Fitting an antibody to an acidic face of archaeal TATA-box-binding protein

Carboxylates are costly to take out of water, and a binder that covers them must offer charges or hydrogen bonds in return. That was the problem posed by this site on an archaeal TATA-box-binding protein, where helices and loops carried many acidic side chains among a few basic and nonpolar ones. Each effect on binding described here came from a computed assessment of the interface, and neither structures nor outcomes were measured.

The target sequence: MVEDDDIEIQNVVASATFNQRLPLDRIAIYLENTEYEPEQFPGLVYRLENPKAAALLFGSGKVVCTGTKSPEQAKEATHKIIDELREADVEIDTKPDVTVQNIVASSQLEGTLNQKQ

The starting antibody Fv: VH: DVQLQESGPSLVKPSQTLSLTCSVTGDSVKSQRWSWIRKFPGNRLEYMGFVNSKGVTKYNPSLKSRISITRDTSKNQYYLDLNSVTTEDTATYYCANKYQTYWGQGTLVTVSA VL: DIVLTQSPATLSVTPGNSVSLSCRASQSRKSQLHWYQQKSHESPRLLIKYVDQLESGIPSRFSGSGSGTDFTLSINSVETEDFGMYFCQQQDNLLRTFGGGTKLEIK

Modelled complex:
């Protein structure tokens, strides 16, 4: 039986939608590790360290979380983002469903010698 | 591990400014929100305000004209200044991090003539 | 302005028994309610965040519950190290408000 032990997940993309608008200006002022330049990009970028991830927050209530190494980490990161929003006094009425949208994976091949010169 | 330590005078006269220092080790004062909280005789706790990683402050409205919270990133410290104190400002003063998961040991400040 | 009213003011319990401590808010709160313990000569210690989330390192005999204006801290099988003061705290407009506290003491 061939196992997939050498498949490595490189990136997991997950999303959640809150049933409310997000006050991105307020979030940018009061939440650490944020970048918000709406003239350049309409979303707010929030960077998380544990698990390492980047989240895009939109005024519509959409949140996209990227950069984690497993679906479990993606859900964990999304829940930490919810907690950070609550700390910035954004009242979250319901837990949104976190949906894994994409998984990027790689596998290491043995004996690959050509073509990279 | 984050550690916080309050320092400053234990006795302040009425009408003076109470000035306290919080020294932070194990984390950078630039990395998060840092708060001051005080406990009055009789076990009442009062959140005084914060300074965050971007230098933004927010203060308890009951103190807004008297309070200032500042920081010195080169010394990894942040500060409380409370102007025009009265005996009602006698309390144990704590510094704490963003989620109040780390607290200093507290310092008792008595305001007395 | 949100006022938190804790009851009872003092609760006497024999170790091994279970207790519940009440926190009532003057306005409805959804998730911005936390619980702290403060023992004599110590700083406050976070026990429960956001109503029911147990803080890392806190024994599982502690739990939180509630909604609307009524919130409860439960201690299942009280141990001798649990005696001390308990405070609820809420967050509104980035500032915090504490309840008046409940003293848990040995019966």
């Amino acid at each position: 039986m061939v196992e997939d032990d050498d498949i490595e997940i490189q990136n997991v993309v997950a999303s959640a939608t809150f049933n409310q608008r997000l006050p991105l200006d307020r979030i940018a002022i009061y939440l650490e590790n944020t970048e918000y330049e709406p003239e350049q990009f309409p979303g707010l970028v929030y960077r998380l360290e544990n698990p390492k991830a980047a989240a895009l927050l939109f005024g519509s209530g959409k949140v996209v979380c990227t950069g984690t190494k497993s679906p479990e980490q993606a859900k964990e990161a999304t829940h930490k983002i919810i907690d950070e929003l609550r700390e910035a006094d954004v009242e979250i009425d319901t837990k949104p469903d976190v949906t894994v949208q994409n998984i990027v994976a790689s596998s290491q091949l043995e004996g690959t010698l050509n073509q990279k010169q | 591990d984050v550690q916080l330590q309050e320092s400053g005078p234990s006795l302040v006269k009425p009408s003076q400014t109470l000035s306290l220092t919080c020294s932070v080790t194990g984390d950078s004062v630039k990395s998060q929100r840092w708060s001051w909280i005080r406990k009055f005789p009789g076990n009442r706790l009062e959140y005084m305000g914060f300074v965050n990683s971007k230098g933004v402050t927010k203060y308890n409205p009951s103190l807004k004209s008297r309070i200032s919270i500042t920081r010195d990133t080169s010394k990894n410290q942040y500060y409380l200044d409370l102007n025009s104190v009265t005996t009602e400002d006698t309390a144990t003063y704590y510094c704490a991090n963003k989620y109040q998961t780390y607290w200093g040991q507290g310092t008792l400040v008595t305001v007395s003539a | 302005d949100i006022v938190l009213t804790q009851s009872p003011a003092t609760l006497s319990v024999t170790p091994g028994n279970s207790v519940s401590l009440s926190c009532r808010a003057s306005q409805s709160r959804k998730s911005q309610l936390h619980w702290y313990q403060q023992k004599s000569h110590e700083s406050p210690r976070l026990l429960i965040k956001y109503v029911d989330q147990l803080e890392s390192g806190i024994p599982s005999r502690f739990s939180g519950s509630g909604s609307g204006t009524d919130f409860t801290l439960s201690i299942n099988s009280v141990e001798t190290e649990d005696f001390g003061m308990y405070f609820c705290q809420q967050q509104d407009n980035l500032l915090r408000t504490f309840g008046g506290g409940t003293k848990l003491e040995i019966k």

Antibody residues are marked HC (heavy chain) or LC (light chain) and numbered sequentially along each chain; unmarked residues belong to the target. The starting design, which served as the first lead, set HC Arg33, HC Lys98 and LC Arg96 against Glu32, Glu84 and Glu87, while HC Phe50, HC Val56 and LC Leu94 covered Tyr30.

In the first trial, HC Gln32 to Gly seemed to leave predicted affinity about where it was. The CDR-H1 glutamine had only grazed Glu32, and glycine formed a backbone hydrogen bond to it. Contacts with Ile29 were lost elsewhere, perhaps offsetting the gain.

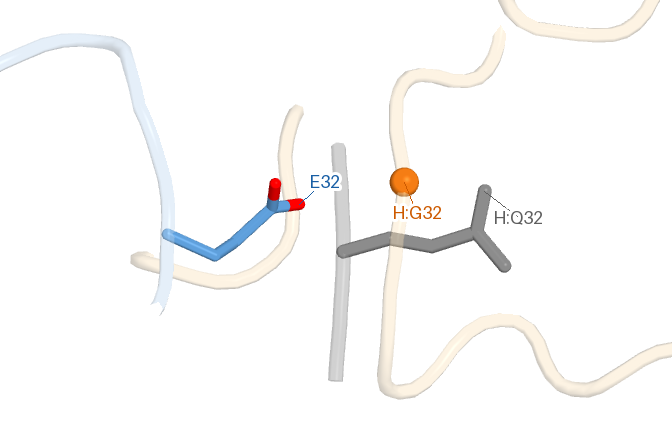
HC Gln32 to Gly beside Glu32, with the old side chain in gray, the new in orange and target residues in blue. The close-ups each come from a single predicted structure, whose polar contacts are dashed; the text counts only contacts that most of the models share.

Carrying LC Asp92 to Glu, the binder was predicted to attach about as firmly as the current lead. The CDR-L3 aspartate lay near the like charge of Asp89, whereas glutamate scarcely met it, suggesting that the repulsion had cost little.

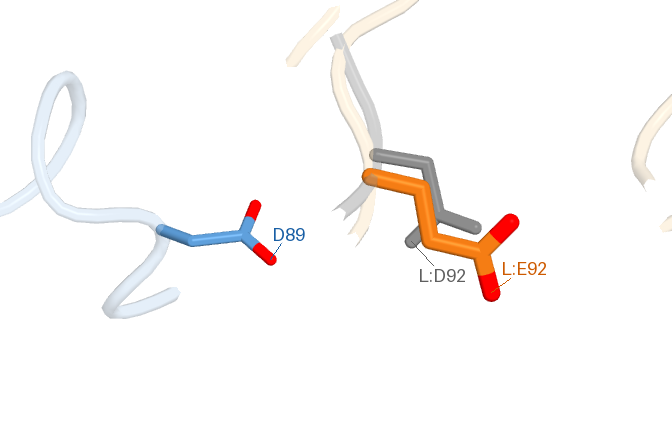
LC Asp92 to Glu, shown with Asp89.

If tested, HC Lys54 to Gln would be expected to come out level with the current lead. The CDR-H2 lysine had hydrogen-bonded to Thr34 and the Ala28 backbone, and glutamine held no lasting contact. Those bonds may have been worth little more than bonds to water.

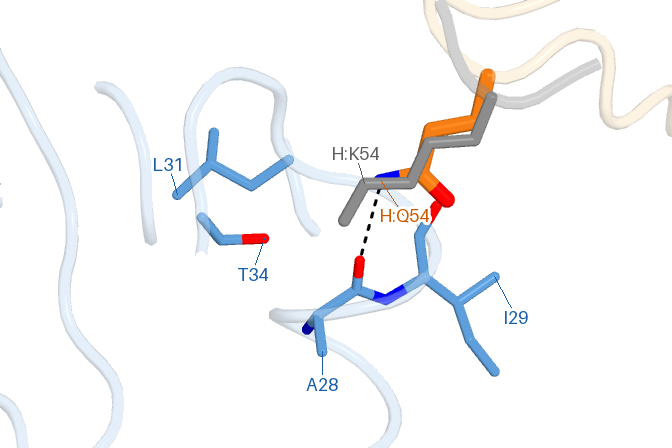
HC Lys54 to Gln, with Ala28, Ile29, Leu31 and Thr34.

For LC Arg96 to Lys, the computed verdict on binding was neutral. Both side chains formed a salt bridge from CDR-L3 to Glu87, so either cation apparently served.

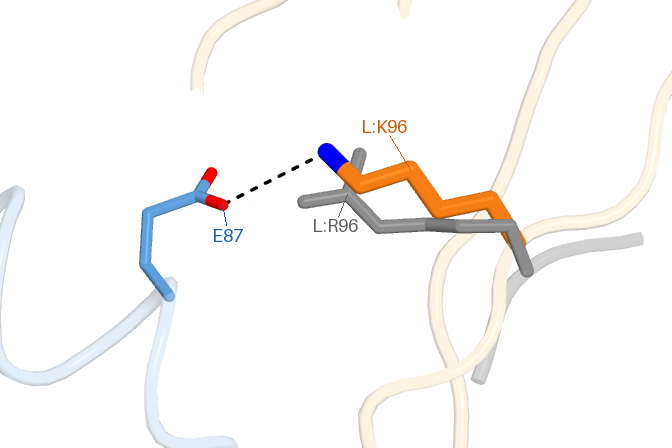
LC Arg96 to Lys, shown with Glu87.

The modelled affinity of the HC Ser53 to Pro variant came out even with the current lead. Proline rested against Glu32 as serine had, implying that this CDR-H2 position did not need a hydroxyl.

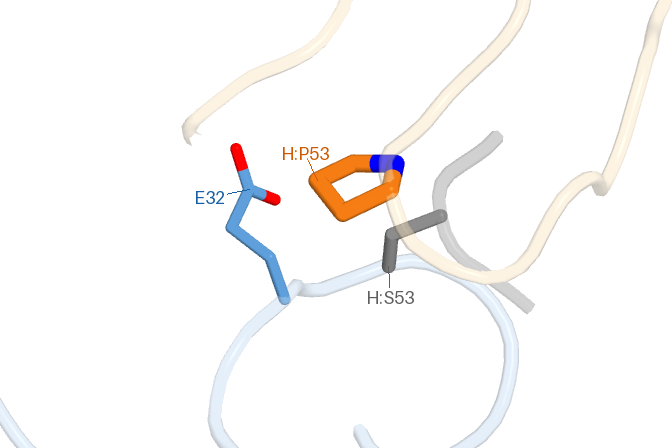
HC Ser53 to Pro, shown with Glu32.

Together, HC Val56 to Tyr and LC Ser31 to Thr appeared to leave predicted affinity unchanged. The aromatic ring covered the same Ile29 and Tyr30 as valine, while threonine gave up the CDR-L1 hydrogen bond to Arg86. Their separate effects could not be distinguished.

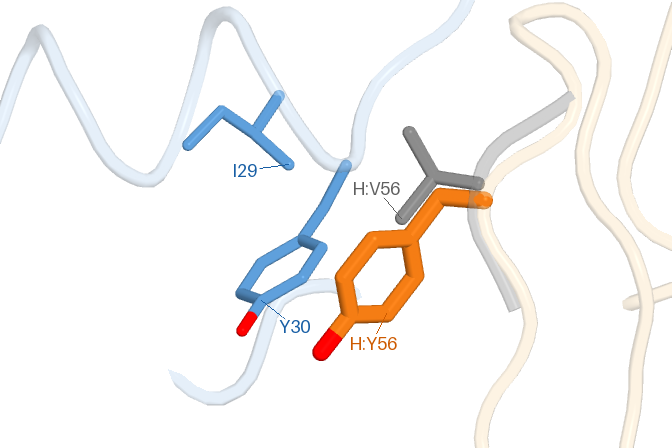
HC Val56 to Tyr, with Ile29 and Tyr30.

With HC Gln32 to His and LC Arg96 to Asn, the binder was predicted to attach less firmly, and the pair was dropped. No reliable pose emerged from which to read contacts. Removing the cation that faced Glu87 was a plausible cause, although the histidine may have contributed.

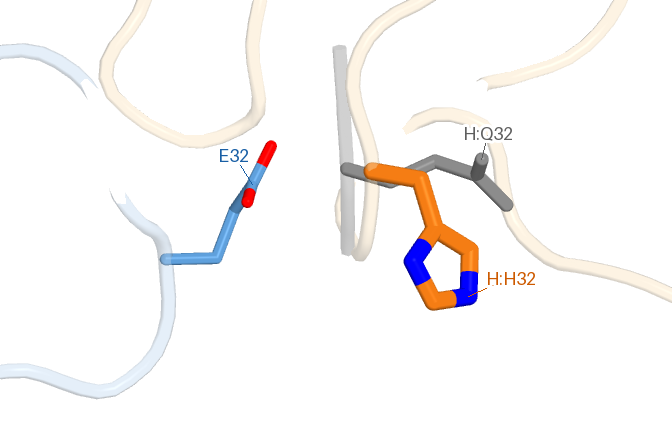
HC Gln32 to His, shown with Glu32.

Were LC Gln32 to Arg tested, the prediction would place it alongside the current lead. In CDR-L1, packing and a hydrogen bond to the Arg86 backbone gave way to a salt bridge with Glu91, apparently an even exchange.

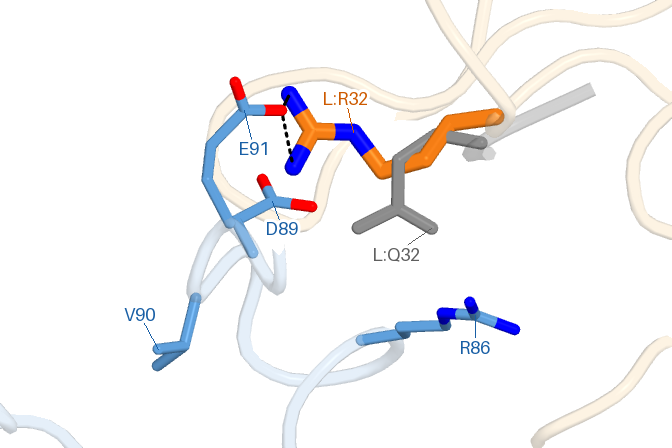
LC Gln32 to Arg, with Arg86, Asp89, Val90 and Glu91.

Turning to HC Ser53 to Met, the predicted effect on binding was neutral. Methionine kept the contact with Glu32 and reached Asn33, but these polar neighbors probably offered little reward for a longer nonpolar chain. The starting design still led.

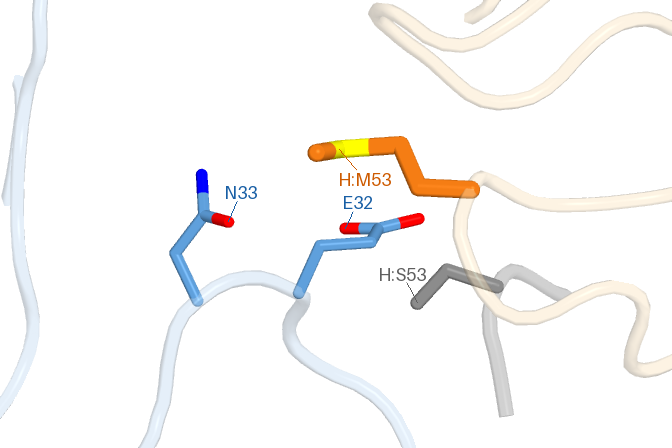
HC Ser53 to Met, with Glu32 and Asn33.

The computed affinity of the LC Gln91 to Met variant came out ahead, making it the current lead. Glutamine had hydrogen-bonded from CDR-L3 to the Glu87 backbone, whereas methionine lay against both Glu87 and Asp89. Acidic residues also have nonpolar carbons, and a flexible thioether chain may have fitted these well enough to outweigh the lost bond.

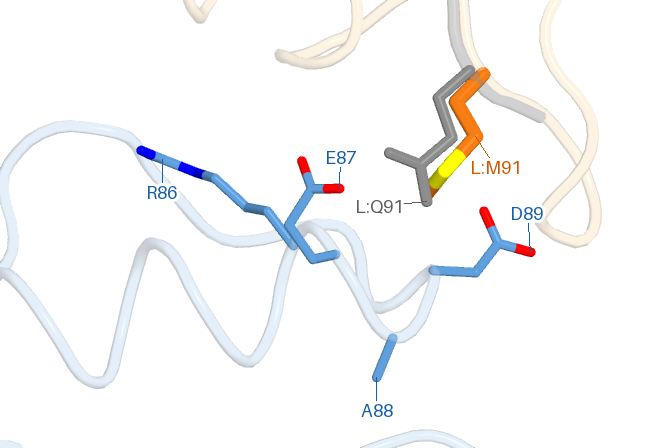
LC Gln91 to Met, with Arg86, Glu87, Ala88 and Asp89.

LC Arg96 to Pro seemed to leave predicted affinity far lower and was discarded. The complex could not be placed with confidence. Proline could not pair with Glu87 and may also have distorted the loop; with the lysine and asparagine variants, this pointed to a need for positive charge.

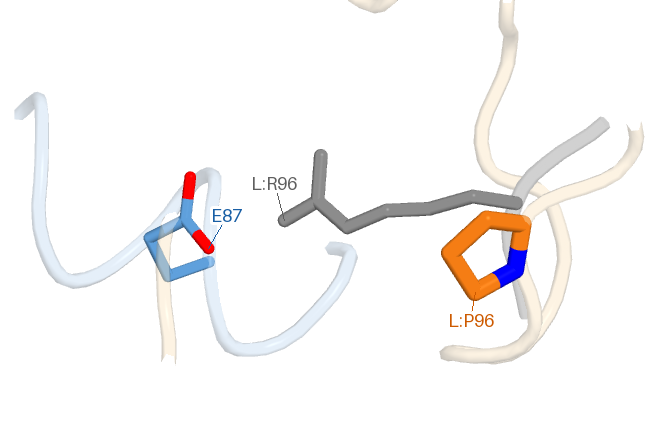
LC Arg96 to Pro, shown with Glu87.

Carrying LC Gln53 to Arg, the binder was expected to attach more firmly, and the mutation joined the current lead. The CDR-L2 glutamine had only brushed Asp83 and Arg86. Arginine formed a salt bridge with Asp83, and LC Ser31 gained hydrogen bonds to Glu91, which together apparently outweighed the like charge of nearby Arg86.

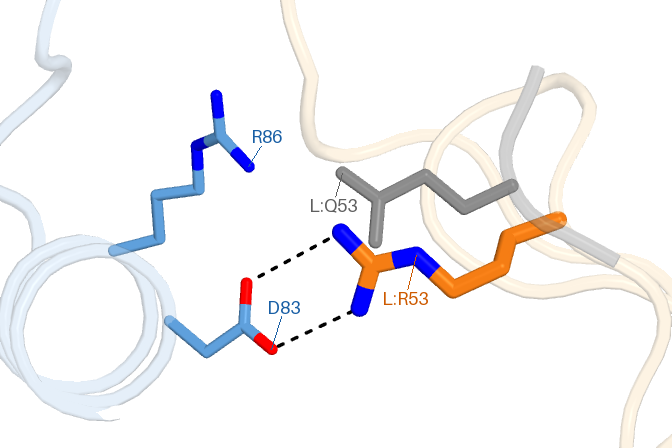
LC Gln53 to Arg, with Asp83 and Arg86.

If tested together, HC Lys30 to Ala and LC Gln32 to Asn would be predicted to surpass the current lead, and both were kept. Neither residue at HC position 30 held the target steadily, and the shorter LC amide preserved the bond to the Arg86 backbone. Elsewhere, HC Arg33 gained a salt bridge with Glu32 and LC Ser31 a hydrogen bond to Arg86. The benefit may have been indirect and could not be assigned to either mutation alone.

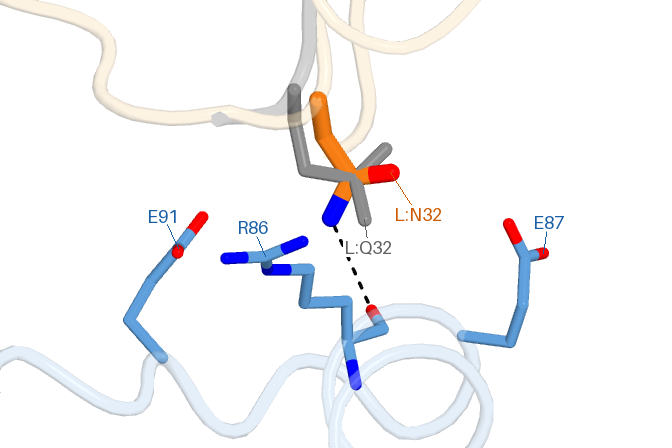
LC Gln32 to Asn, with Arg86, Glu87 and Glu91.

For LC Met91 to Leu, the modelled verdict on binding was unfavorable, so methionine stayed. Leucine touched Glu87 but no longer Asp89, and LC Ser31 lost its bonds to Glu91. Reach and shape thus seemed to matter beyond hydrophobicity alone.

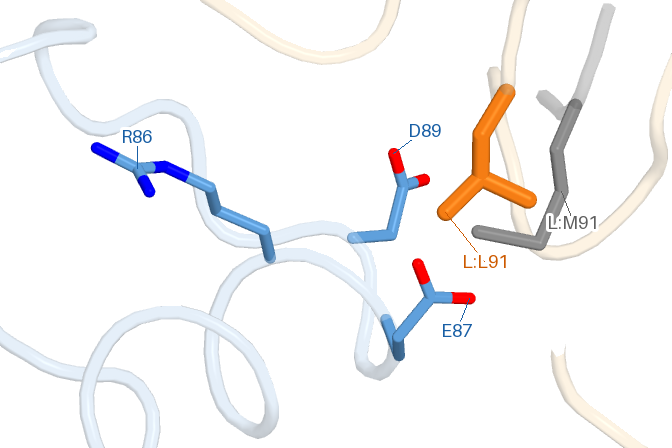
LC Met91 to Leu, with Arg86, Glu87 and Asp89.

The predicted affinity of the LC Asn93 to Leu variant fell behind the current lead, which was retained. The backbone bond from CDR-L3 to Asp89 survived, but the hydrogen bond to Arg26 disappeared, as would be expected of a side chain with no acceptor to offer a guanidinium group.

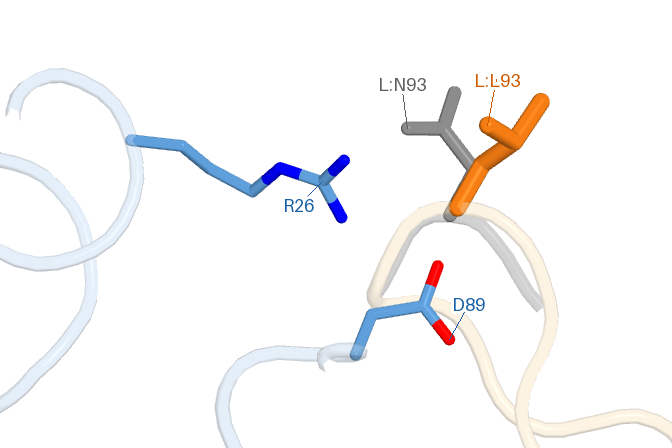
LC Asn93 to Leu, with Arg26 and Asp89.

HC Tyr99 to Trp appeared to leave computed affinity much as it was and was not adopted. The larger CDR-H3 ring spread across Asp83, Glu84 and Glu87, but tyrosine's hydrogen bond to Glu84 was lost, as was the salt bridge from HC Arg33 to Glu32. Gains and losses may have cancelled.

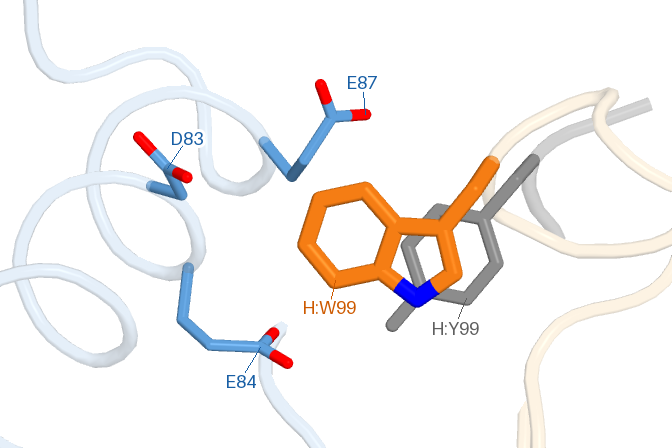
HC Tyr99 to Trp, with Asp83, Glu84 and Glu87.

Bearing HC Ser53 to Arg and LC Met91 to His, the binder was predicted to attach far less firmly. Arginine lay against Glu32 without forming a salt bridge, and histidine replaced packing on Asp89 with a hydrogen bond. HC Arg33 lost its bonds to the Tyr30 and Glu87 backbones, and HC Phe50 left Tyr30. This wider disturbance may explain the drop, though neither mutation was tried alone.

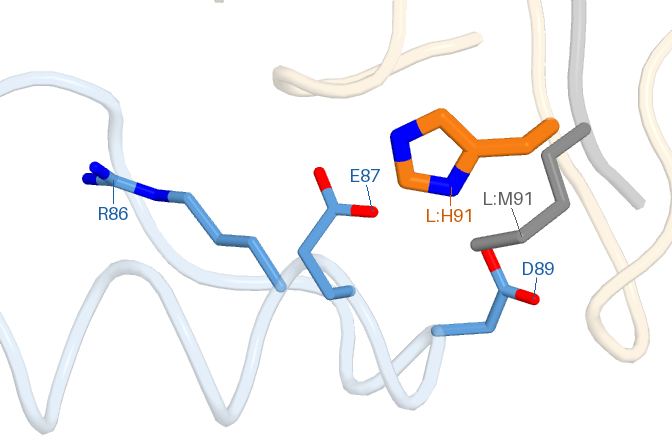
LC Met91 to His, with Arg86, Glu87 and Asp89.

The best design therefore combined HC Lys30 to Ala with LC Gln32 to Asn, LC Gln53 to Arg and LC Gln91 to Met. It was predicted to bind far better than the starting design, although its modelled interface was only moderately certain.

Its sequence: VH: DVQLQESGPSLVKPSQTLSLTCSVTGDSVASQRWSWIRKFPGNRLEYMGFVNSKGVTKYNPSLKSRISITRDTSKNQYYLDLNSVTTEDTATYYCANKYQTYWGQGTLVTVSA VL: DIVLTQSPATLSVTPGNSVSLSCRASQSRKSNLHWYQQKSHESPRLLIKYVDRLESGIPSRFSGSGSGTDFTLSINSVETEDFGMYFCQQMDNLLRTFGGGTKLEIK

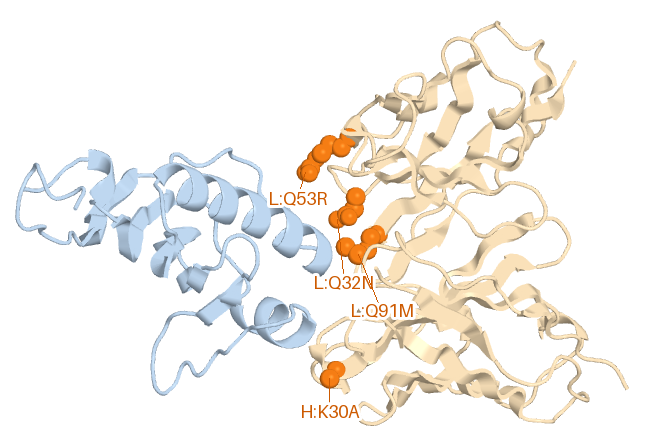
The whole final complex, with the target in pale blue, the binder in pale orange and side chains differing from the start as orange spheres.

Overall, the predictions favored well-placed cations: arginine or lysine at LC position 96 for Glu87, and arginine at LC position 53 for Asp83. They also favored flexible, nonpolar methionine at LC position 91 across Glu87 and Asp89, and a hydrogen-bonding side chain such as asparagine at LC position 93 for Arg26. The salt bridges of HC Arg33 and HC Lys98 and the packing of HC Phe50 and LC Leu94 on Tyr30 supported the modelled interface, but these residues were never varied. Extra bulk or charge at other positions was not reliably rewarded. The predictions argued against removing the cation facing Glu87, placing leucine at LC position 91 or 93, and combining histidine at LC position 91 with arginine at HC position 53.